# A nanobody against a STAS domain, mutation by mutation

Let's begin with the surface our binder covers. It belongs to a STAS domain-containing protein from Gemmatimonadota, and it is almost entirely helical, with leucines and other nonpolar residues flanked by positively charged arginines and lysine.

Here is the target: MSSIAVVEAPVPSLVAPFRLTSDHRLDFRRASLEALAAAAQAGEPAVSIDLTRTIELDASGLGVLVLLQKRARERGLRTRLVNPARAVREMLQLTRLDSLFELVTLE

And here is the starting binder, a 115-residue nanobody: QVQLQESGGGLVQPGGSLRLSCAASGSISSDDLAGWYRQPPGKQREWVATIFEEDITIYADSVKGRFAISRDNAKNTVYLQMNDLKPEDTAVYYCNADTDDGDSWGQGTQVTVSS

In silico complex, binder last:
Amino acid sequence: MSSIAVVEAPVPSLVAPFRLTSDHRLDFRRASLEALAAAAQAGEPAVSIDLTRTIELDASGLGVLVLLQKRARERGLRTRLVNPARAVREMLQLTRLDSLFELVTLE
Amino acid sequence: QVQLQESGGGLVQPGGSLRLSCAASGSISSDDLAGWYRQPPGKQREWVATIFEEDITIYADSVKGRFAISRDNAKNTVYLQMNDLKPEDTAVYYCNADTDDGDSWGQGTQVTVSS
């Protein structure tokens, strides 16, 4: 009778741009901190960044992700990176920053 | 925009050390990103190191363990300590600050590593 399945899927707090690089850093920084504030206000356990369409990450973009993680940690939230491409995963590993984030792959 | 001025470049032998300084004309807050890039002869500019907050640093794989970025907010200055220098480190080094007012770059300082 009451076997309705509840499907829980991560809801992205913000969709990242194709190129998460210096040209997009200021806009992405502002959007990320706004997404963090909204997730915290809603009582969510994490702020989630959808990287599905992101094909490029440089040091500026990485810096925003780390800033977001620091600010999220200060508020008790995890930082979730959804569908990071191989190049993004490799940059996180090479810089030894991968442990700061919850890396999630969705279908 | 903040104006940036690099100094400390020069000629050094392999294995030597240099310390680059980047003086900013105004405050760089802890929320701002500061960093170093370099342009080797005949190549595109490449990232070297970034600092944000007072103590979060990231480095390109080619310089990790040899270079150290730091900042002194009271002096509005960012530093790059370069140790165990190699000929492939030869480049013009540029300071970068990415603030709420936009992206700022210095004019560059030449580092030459040659025997």

Numbering runs sequentially along each chain, without an antibody scheme. Every structure and every verdict on binding is a computed prediction, and none is a measurement.

At the start, the binder's CDR1 loop pairs Asp31 with the target's Arg29 and Arg71. CDR2 lies against the target's Leu62, Gly63, Val66, Lys70 and Leu97, and CDR3 offers aspartates to its Arg25 and Arg29. Mutations are always in the binder, and we compare each candidate with the parent sequence, meaning the best design so far.

## Candidate 1: Ile58→Pro + Gly102→Arg + Asp103→Leu

Binding after Ile58→Pro + Gly102→Arg + Asp103→Leu is predicted to be weaker. In the parent, Ile58 of CDR2 rests on the target's Leu62 and Leu97, while the two CDR3 residues make little contact. The candidate has no reliable placement, so we cannot read its contacts. Proline may distort the backbone, or arginine may be repelled by this basic surface.

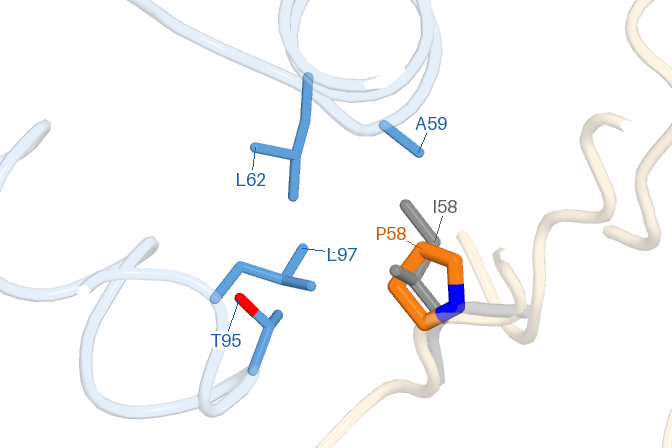
Ile58→Pro is laid onto the parent's pose near the target's Leu62 and Leu97, with the old side chain gray, the new one orange and target residues blue. In every panel, a dashed line is a polar contact in that particular model; a bond that most other predictions lack is treated as absent in the text.

## Candidate 2: Leu33→Tyr

Leu33→Tyr is expected to disfavor complex formation. This CDR1 leucine lies against the target's Arg25 and Gly63, and with tyrosine the model finds no convincing arrangement. Glycine lets a partner come very close to the helix, so a large ring may simply not fit.

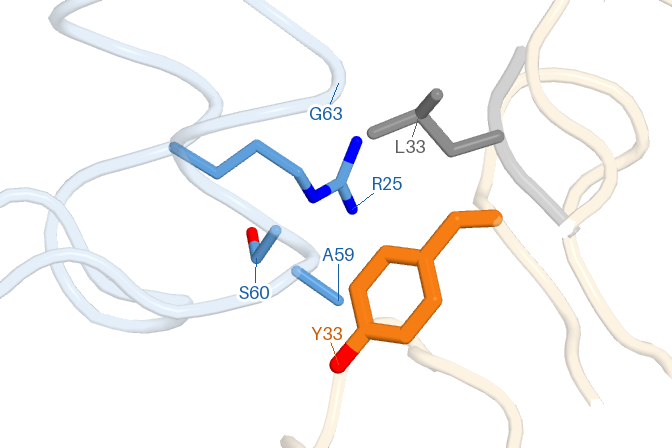
Leu33→Tyr is shown with the target's Arg25, Ala59, Ser60 and Gly63.

## Candidate 3: Glu54→Gly + Asp100→Glu + Asp103→Ser

For Glu54→Gly + Asp100→Glu + Asp103→Ser, predicted affinity goes up. Position 54 has no lasting contact either way, the longer Glu100 keeps the salt bridge to the target's Arg29, and Ser103 now grazes its Arg25.

The whole binder also shifts. Its Asp31, Phe52 and Ile58 gain contact with the target's Leu67, Leu62 and Thr95, respectively, while some contacts go, including Asp31's bridge to Arg29. The new seating may explain the gain, though no single mutation can take credit. This becomes the parent sequence.

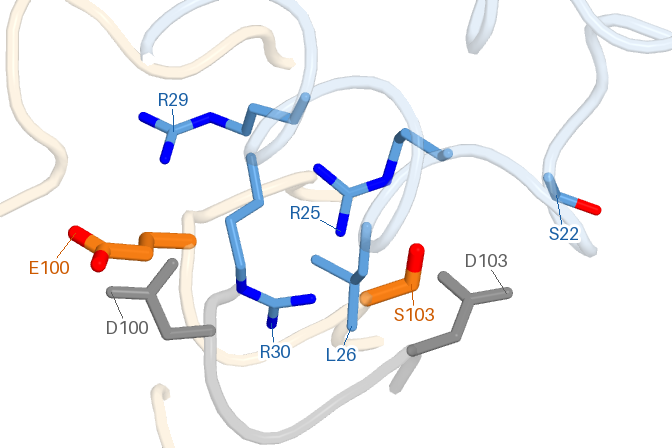
Asp100→Glu and Asp103→Ser are shown with the target's Arg25, Leu26 and Arg29.

## Candidate 4: Ile58→Ala + Asp101→Tyr + Gly102→Ser

If the binder undergoes Ile58→Ala + Asp101→Tyr + Gly102→Ser, its complex should form about as readily, by prediction. Each new residue does what the old one did: Ala58 touches the target's Thr95, Tyr101 brushes its Leu26, and Ser102 keeps a backbone hydrogen bond with its Arg25. Elsewhere, the binder's Phe52 gains the target's Leu97 while Asp31 loses Leu67. We keep the parent.

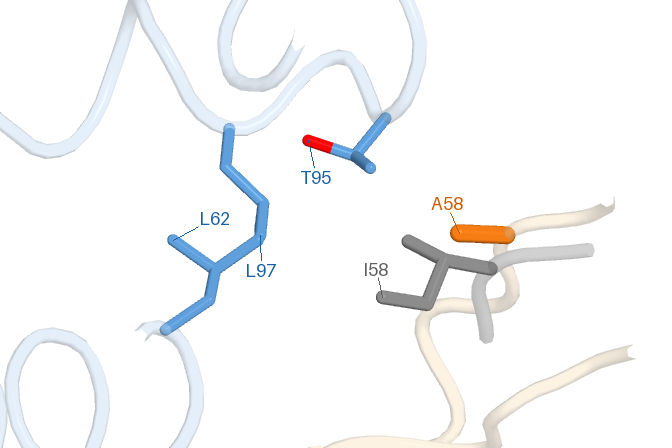
Ile58→Ala is shown with the target's Leu62, Thr95 and Leu97.

## Candidate 5: Asp98→Ile

Binding after Asp98→Ile is predicted to be far weaker. In CDR3, Asp98 lies along the target's Arg25, forms a salt bridge with it, and hydrogen-bonds to the target's Ser60. An isoleucine side chain can make neither polar bond, and the candidate has no dependable pose. This single mutation suggests that the aspartate is an anchor.

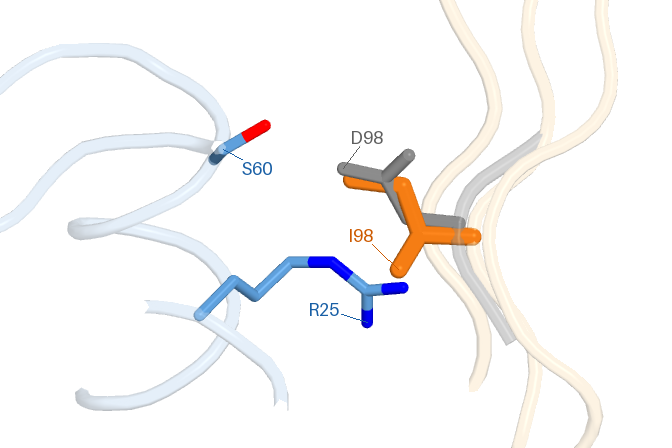
Asp98→Ile is laid onto the parent's pose beside the target's Arg25 and Ser60.

## Candidate 6: Ser30→Asp + Glu53→Pro

Ser30→Asp + Glu53→Pro is expected to favor complex formation strongly. Watch the target's Lys70. Before, it takes a hydrogen bond from Ser30 and a salt bridge from Glu53. Afterward, Asp30 supplies the salt bridge, and Pro53 settles onto the target's Val66 and Leu67.

The binder's Phe52 and Ile56 also gain the target's Leu97 and Leu100, respectively, though its Trp47 leaves the target's Ala59. Plausibly, CDR1 takes over the charge pairing and frees CDR2 to cover nonpolar surface. We carry both mutations forward.

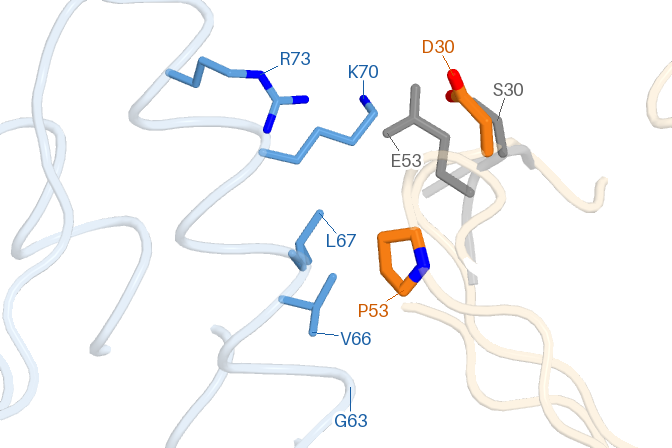
Glu53→Pro and Ser30→Asp are shown with the target's Val66, Leu67 and Lys70.

## Candidate 7: Pro53→Met

With Pro53→Met, predicted affinity drops sharply. Methionine keeps the target's Val66 but trades Leu67 for Lys70. The binder's Ile56 lets go of the target's Leu97 and Leu100, and its Gly102 loses the backbone bond to Arg25. Being nonpolar is apparently not enough here. Proline's compact, rigid ring may hold the loop in shape.

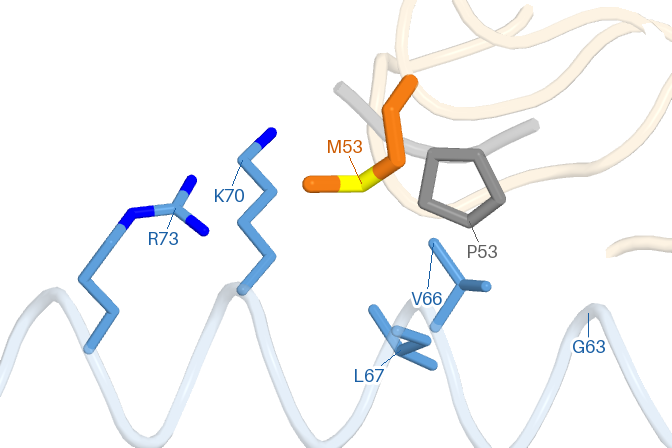
Pro53→Met is shown with the target's Val66, Leu67 and Lys70.

## Candidate 8: Ile58→Ala + Gly102→Ser

If the binder undergoes Ile58→Ala + Gly102→Ser, its complex is predicted to form more readily. Position 58 still touches the target's Thr95, and position 102 keeps its backbone bond with Arg25. The binder's framework Trp47 gains the target's Leu94, but its Asp30 and Glu100 lose their salt bridges, and its Lys64 approaches the like-charged Arg96.

That mixed picture does not clearly explain the gain. We saw this pair make little difference in candidate 4, on another parent and alongside Asp101→Tyr, so context seems to matter. Both mutations join the parent sequence.

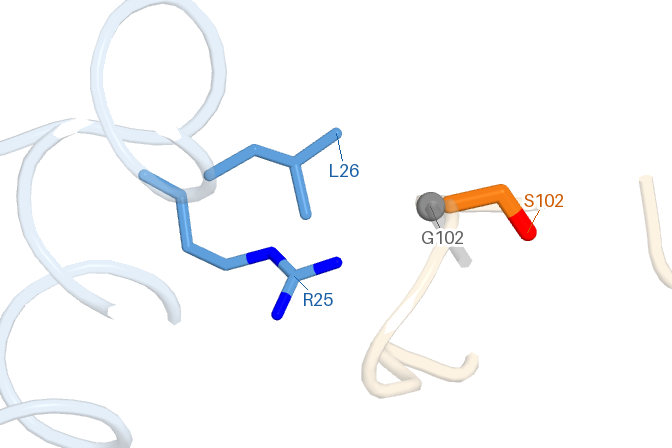
Gly102→Ser is shown with the target's Arg25 and Leu26.

## Candidate 9: Phe52→Trp + Pro53→Tyr + Ile56→Met

Binding after Phe52→Trp + Pro53→Tyr + Ile56→Met is computed to be much weaker. Trp52 keeps most of phenylalanine's contacts but exchanges the target's Val66 for Thr95. Tyr53 leaves the target's Leu67 for Lys70 and hydrogen-bonds to Gln69, while Met56 misses the target's Leu100. Larger rings may spoil the close fit of CDR2, although losing proline could be enough by itself.

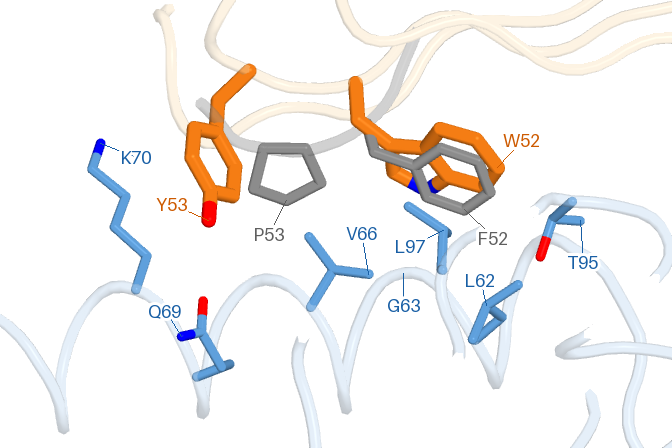
Phe52→Trp and Pro53→Tyr are shown with the target's Leu62, Val66, Gln69, Lys70 and Thr95.

## Candidate 10: Asp31→Met + Ala58→Thr + Thr99→Glu

Asp31→Met + Ala58→Thr + Thr99→Glu is expected to disfavor complex formation heavily. Asp31 touches the target's Leu67 and forms salt bridges with its Lys70 and Arg71, whereas Met31 holds on to nothing. Positions 58 and 99 keep their contacts, but the binder shifts, and its Trp47 and Ser103 lose the target's Leu94 and Arg25. The missing charge at 31 is the leading suspect, though it is not tested alone.

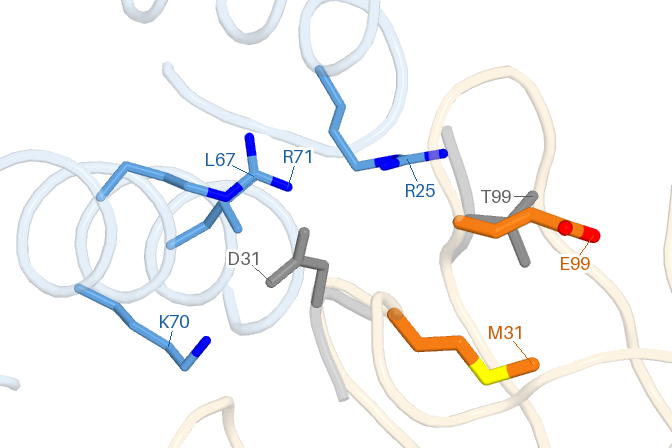
Asp31→Met and Thr99→Glu are shown with the target's Arg25, Leu67, Lys70 and Arg71.

## Candidate 11: Asp101→Tyr

For Asp101→Tyr, predicted affinity stays about level. Either residue only skims the target's Leu26, so this CDR3 position probably cares little about charge or size. A new hydrogen bond from the binder's Lys64 to the backbone of the target's Leu94 brings no clear benefit, and the parent stays.

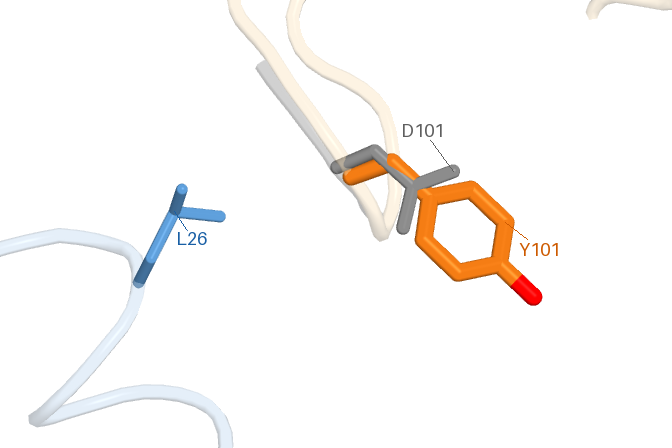
Asp101→Tyr is shown beside the target's Leu26.

## Candidate 12: Asp30→Glu + Asp31→Tyr + Asp98→Tyr

If the binder undergoes Asp30→Glu + Asp31→Tyr + Asp98→Tyr, its complex is predicted to form far less readily. Asp30 is only lightly engaged in this parent, but Asp31 pairs with the target's Lys70 and Arg71, and Asp98 with its Arg25. Tyrosines remove the charge at both sites, which may be why the model cannot place the binder with confidence.

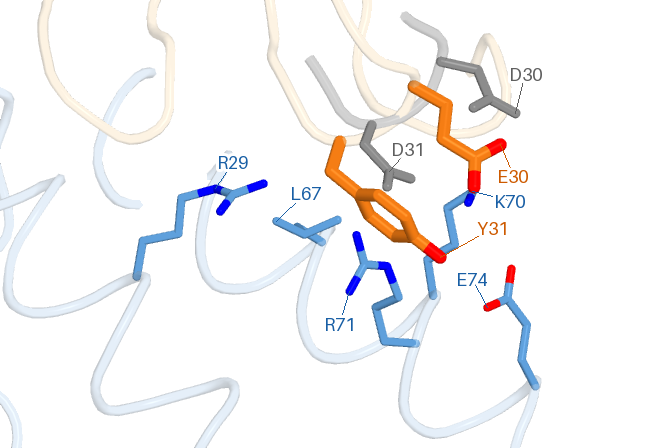
Asp31→Tyr and Asp30→Glu are laid onto the parent's pose near the target's Leu67, Lys70 and Arg71.

## Candidate 13: Leu33→Ser

Binding after Leu33→Ser is predicted to be stronger. By now, leucine only brushes the target's Ala59, Ser60 and Gly63, and serine brushes just Gly63. Elsewhere, the binder's Asp30 regains its bridge to the target's Lys70 and Trp47 regains Ala59, while Ile56 and Glu100 lose contact with Leu97 and Arg29.

Remember that tyrosine here fared worse on the starting design. Together, these results suggest that a small side chain lets the neighbors settle better. This is our new parent sequence.

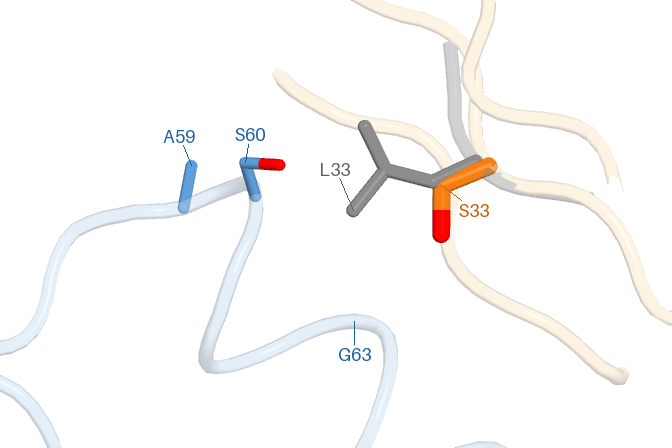
Leu33→Ser is shown with the target's Ala59, Ser60 and Gly63.

## Candidate 14: Asp98→Arg + Ser102→His

Asp98→Arg + Ser102→His is expected to work against complex formation. Arg98 still touches the target's Arg25 and Ser60, but the salt bridge and hydrogen bond are gone, and positive charge now faces positive charge. His102 preserves the backbone bond with Arg25, so the charge reversal is the likelier cause.

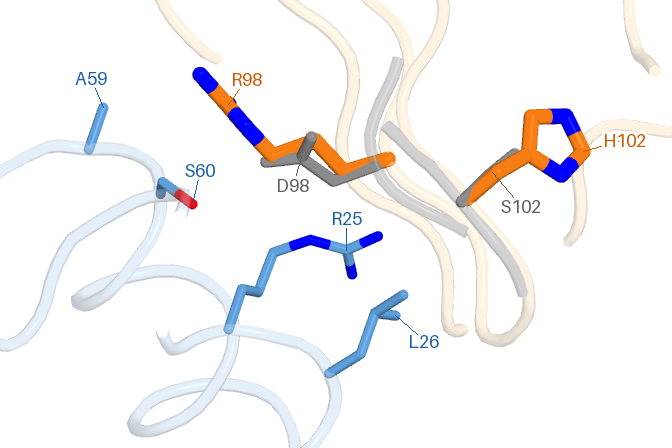
Asp98→Arg and Ser102→His are shown with the target's Arg25, Leu26 and Ser60.

## Candidate 15: Phe52→Leu + Gly54→Leu + Ser102→Arg

With Phe52→Leu + Gly54→Leu + Ser102→Arg, predicted affinity goes down. Phe52 spans the target's Leu62, Gly63, Val66 and Leu97, and leucine retains only Leu62. Leu54 adds contact with the target's Val66 and Lys70, but the binder's Asp30 loses its bridge to that lysine. Arg102 keeps the backbone bond. The added contact may not repay the loss of the broad aromatic ring.

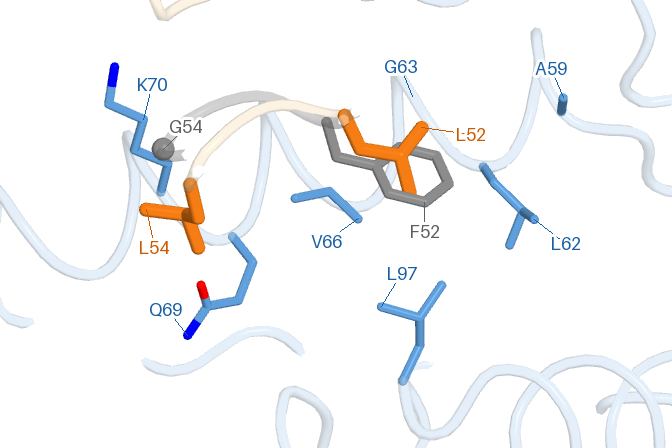
Phe52→Leu and Gly54→Leu are shown with the target's Leu62, Gly63, Val66, Lys70 and Leu97.

## Candidate 16: Glu100→Lys

If the binder undergoes Glu100→Lys, its complex is predicted to form about as readily. You might expect a penalty near the target's Arg29, but this glutamate has already lost its salt bridge. Both side chains merely graze Leu26 and Arg29 on the target, so their charge seems to count for little. We keep glutamate.

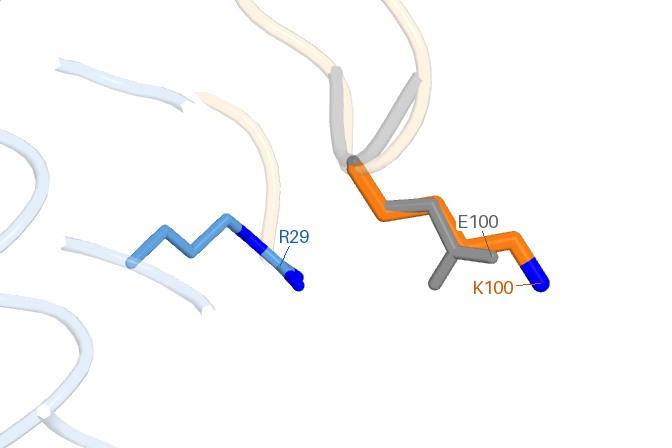
Glu100→Lys is shown beside the target's Arg29.

## Candidate 17: Pro53→Glu + Glu100→Asp + Ser103→Glu

Binding after Pro53→Glu + Glu100→Asp + Ser103→Glu is predicted to be far weaker. Glu53 leaves the target's Leu67 and lies against Lys70 without forming a salt bridge, and the binder's Asp30 loses its own bridge there. Asp100 remains peripheral, while Glu103 gives up serine's hydrogen bond to the target's Arg25. Extra negative charge does not seem to help a basic target unless it is well placed.

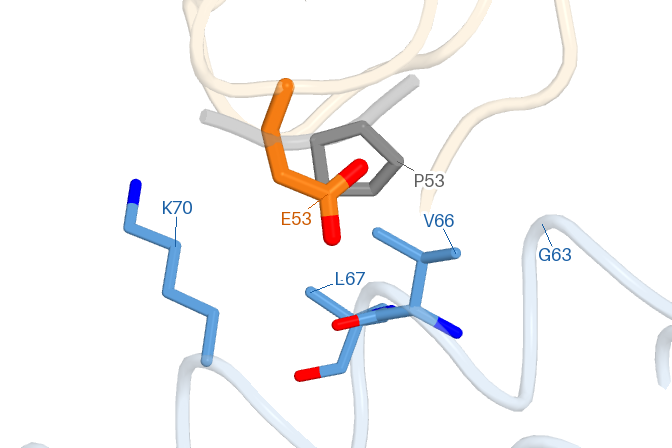
Pro53→Glu is shown with the target's Val66, Leu67 and Lys70.

## Candidate 18: Pro53→Ile + Asp98→Tyr

Pro53→Ile + Asp98→Tyr is expected to disfavor complex formation strongly. Ile53 keeps the target's Val66 and Leu67 and also reaches Lys70, but the binder's Asp30 loses that lysine and its Ile56 loses the target's Leu100. Tyr98 rests against the target's Arg25 and Ser60 without aspartate's polar bonds. Either mutation could account for the drop.

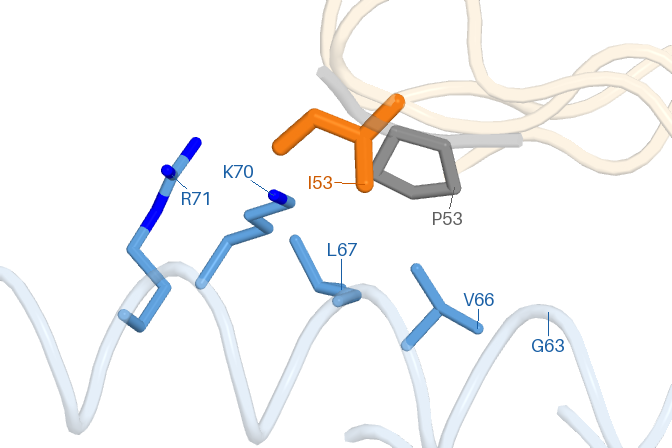
Pro53→Ile is shown with the target's Val66, Leu67 and Lys70.

## What this target wants from a binder

The best design overall is candidate 13: QVQLQESGGGLVQPGGSLRLSCAASGSISDDDSAGWYRQPPGKQREWVATIFPGDITAYADSVKGRFAISRDNAKNTVYLQMNDLKPEDTAVYYCNADTEDSSSWGQGTQVTVSS

It carries Ser30→Asp + Leu33→Ser + Glu53→Pro + Glu54→Gly + Ile58→Ala + Asp100→Glu + Gly102→Ser + Asp103→Ser. Its predicted binding is far better than the starting design's, and its interface is modeled with confidence.

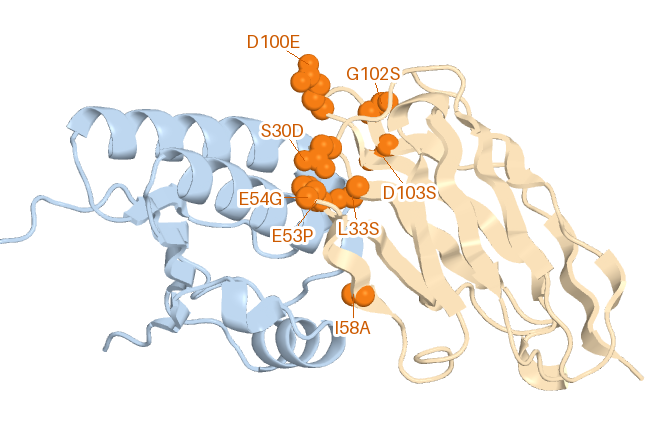
The final complex is shown with the target pale blue, the binder pale orange and the side chains that differ from the start as orange spheres.

The predictions favor well-placed acids on either side of a nonpolar center. On one side, the binder's Asp98 pairs with the target's Arg25 and bonds to Ser60, supported by hydrogen bonds to Arg25 from binder positions 99, 102 and 103. On the other, the binder's Asp30 pairs with the target's Lys70, and Asp31 with Lys70 and Arg71.

In the center, they favor phenylalanine at binder position 52, spread across the target's Leu62, Gly63, Val66 and Leu97, and proline at 53, against Val66 and Leu67. The binder's Trp47, Ile56 and Ala58 extend this nonpolar contact, and a small residue suits position 33, opposite the target's Gly63. Binder positions 100 and 101 tolerate the substitutions tried singly.

What the predictions advise against is bulk at 33, replacing Pro53, or removing the negative charge at 98. Changing Asp31 or Phe52 also looks risky, although that evidence comes only from combined mutations.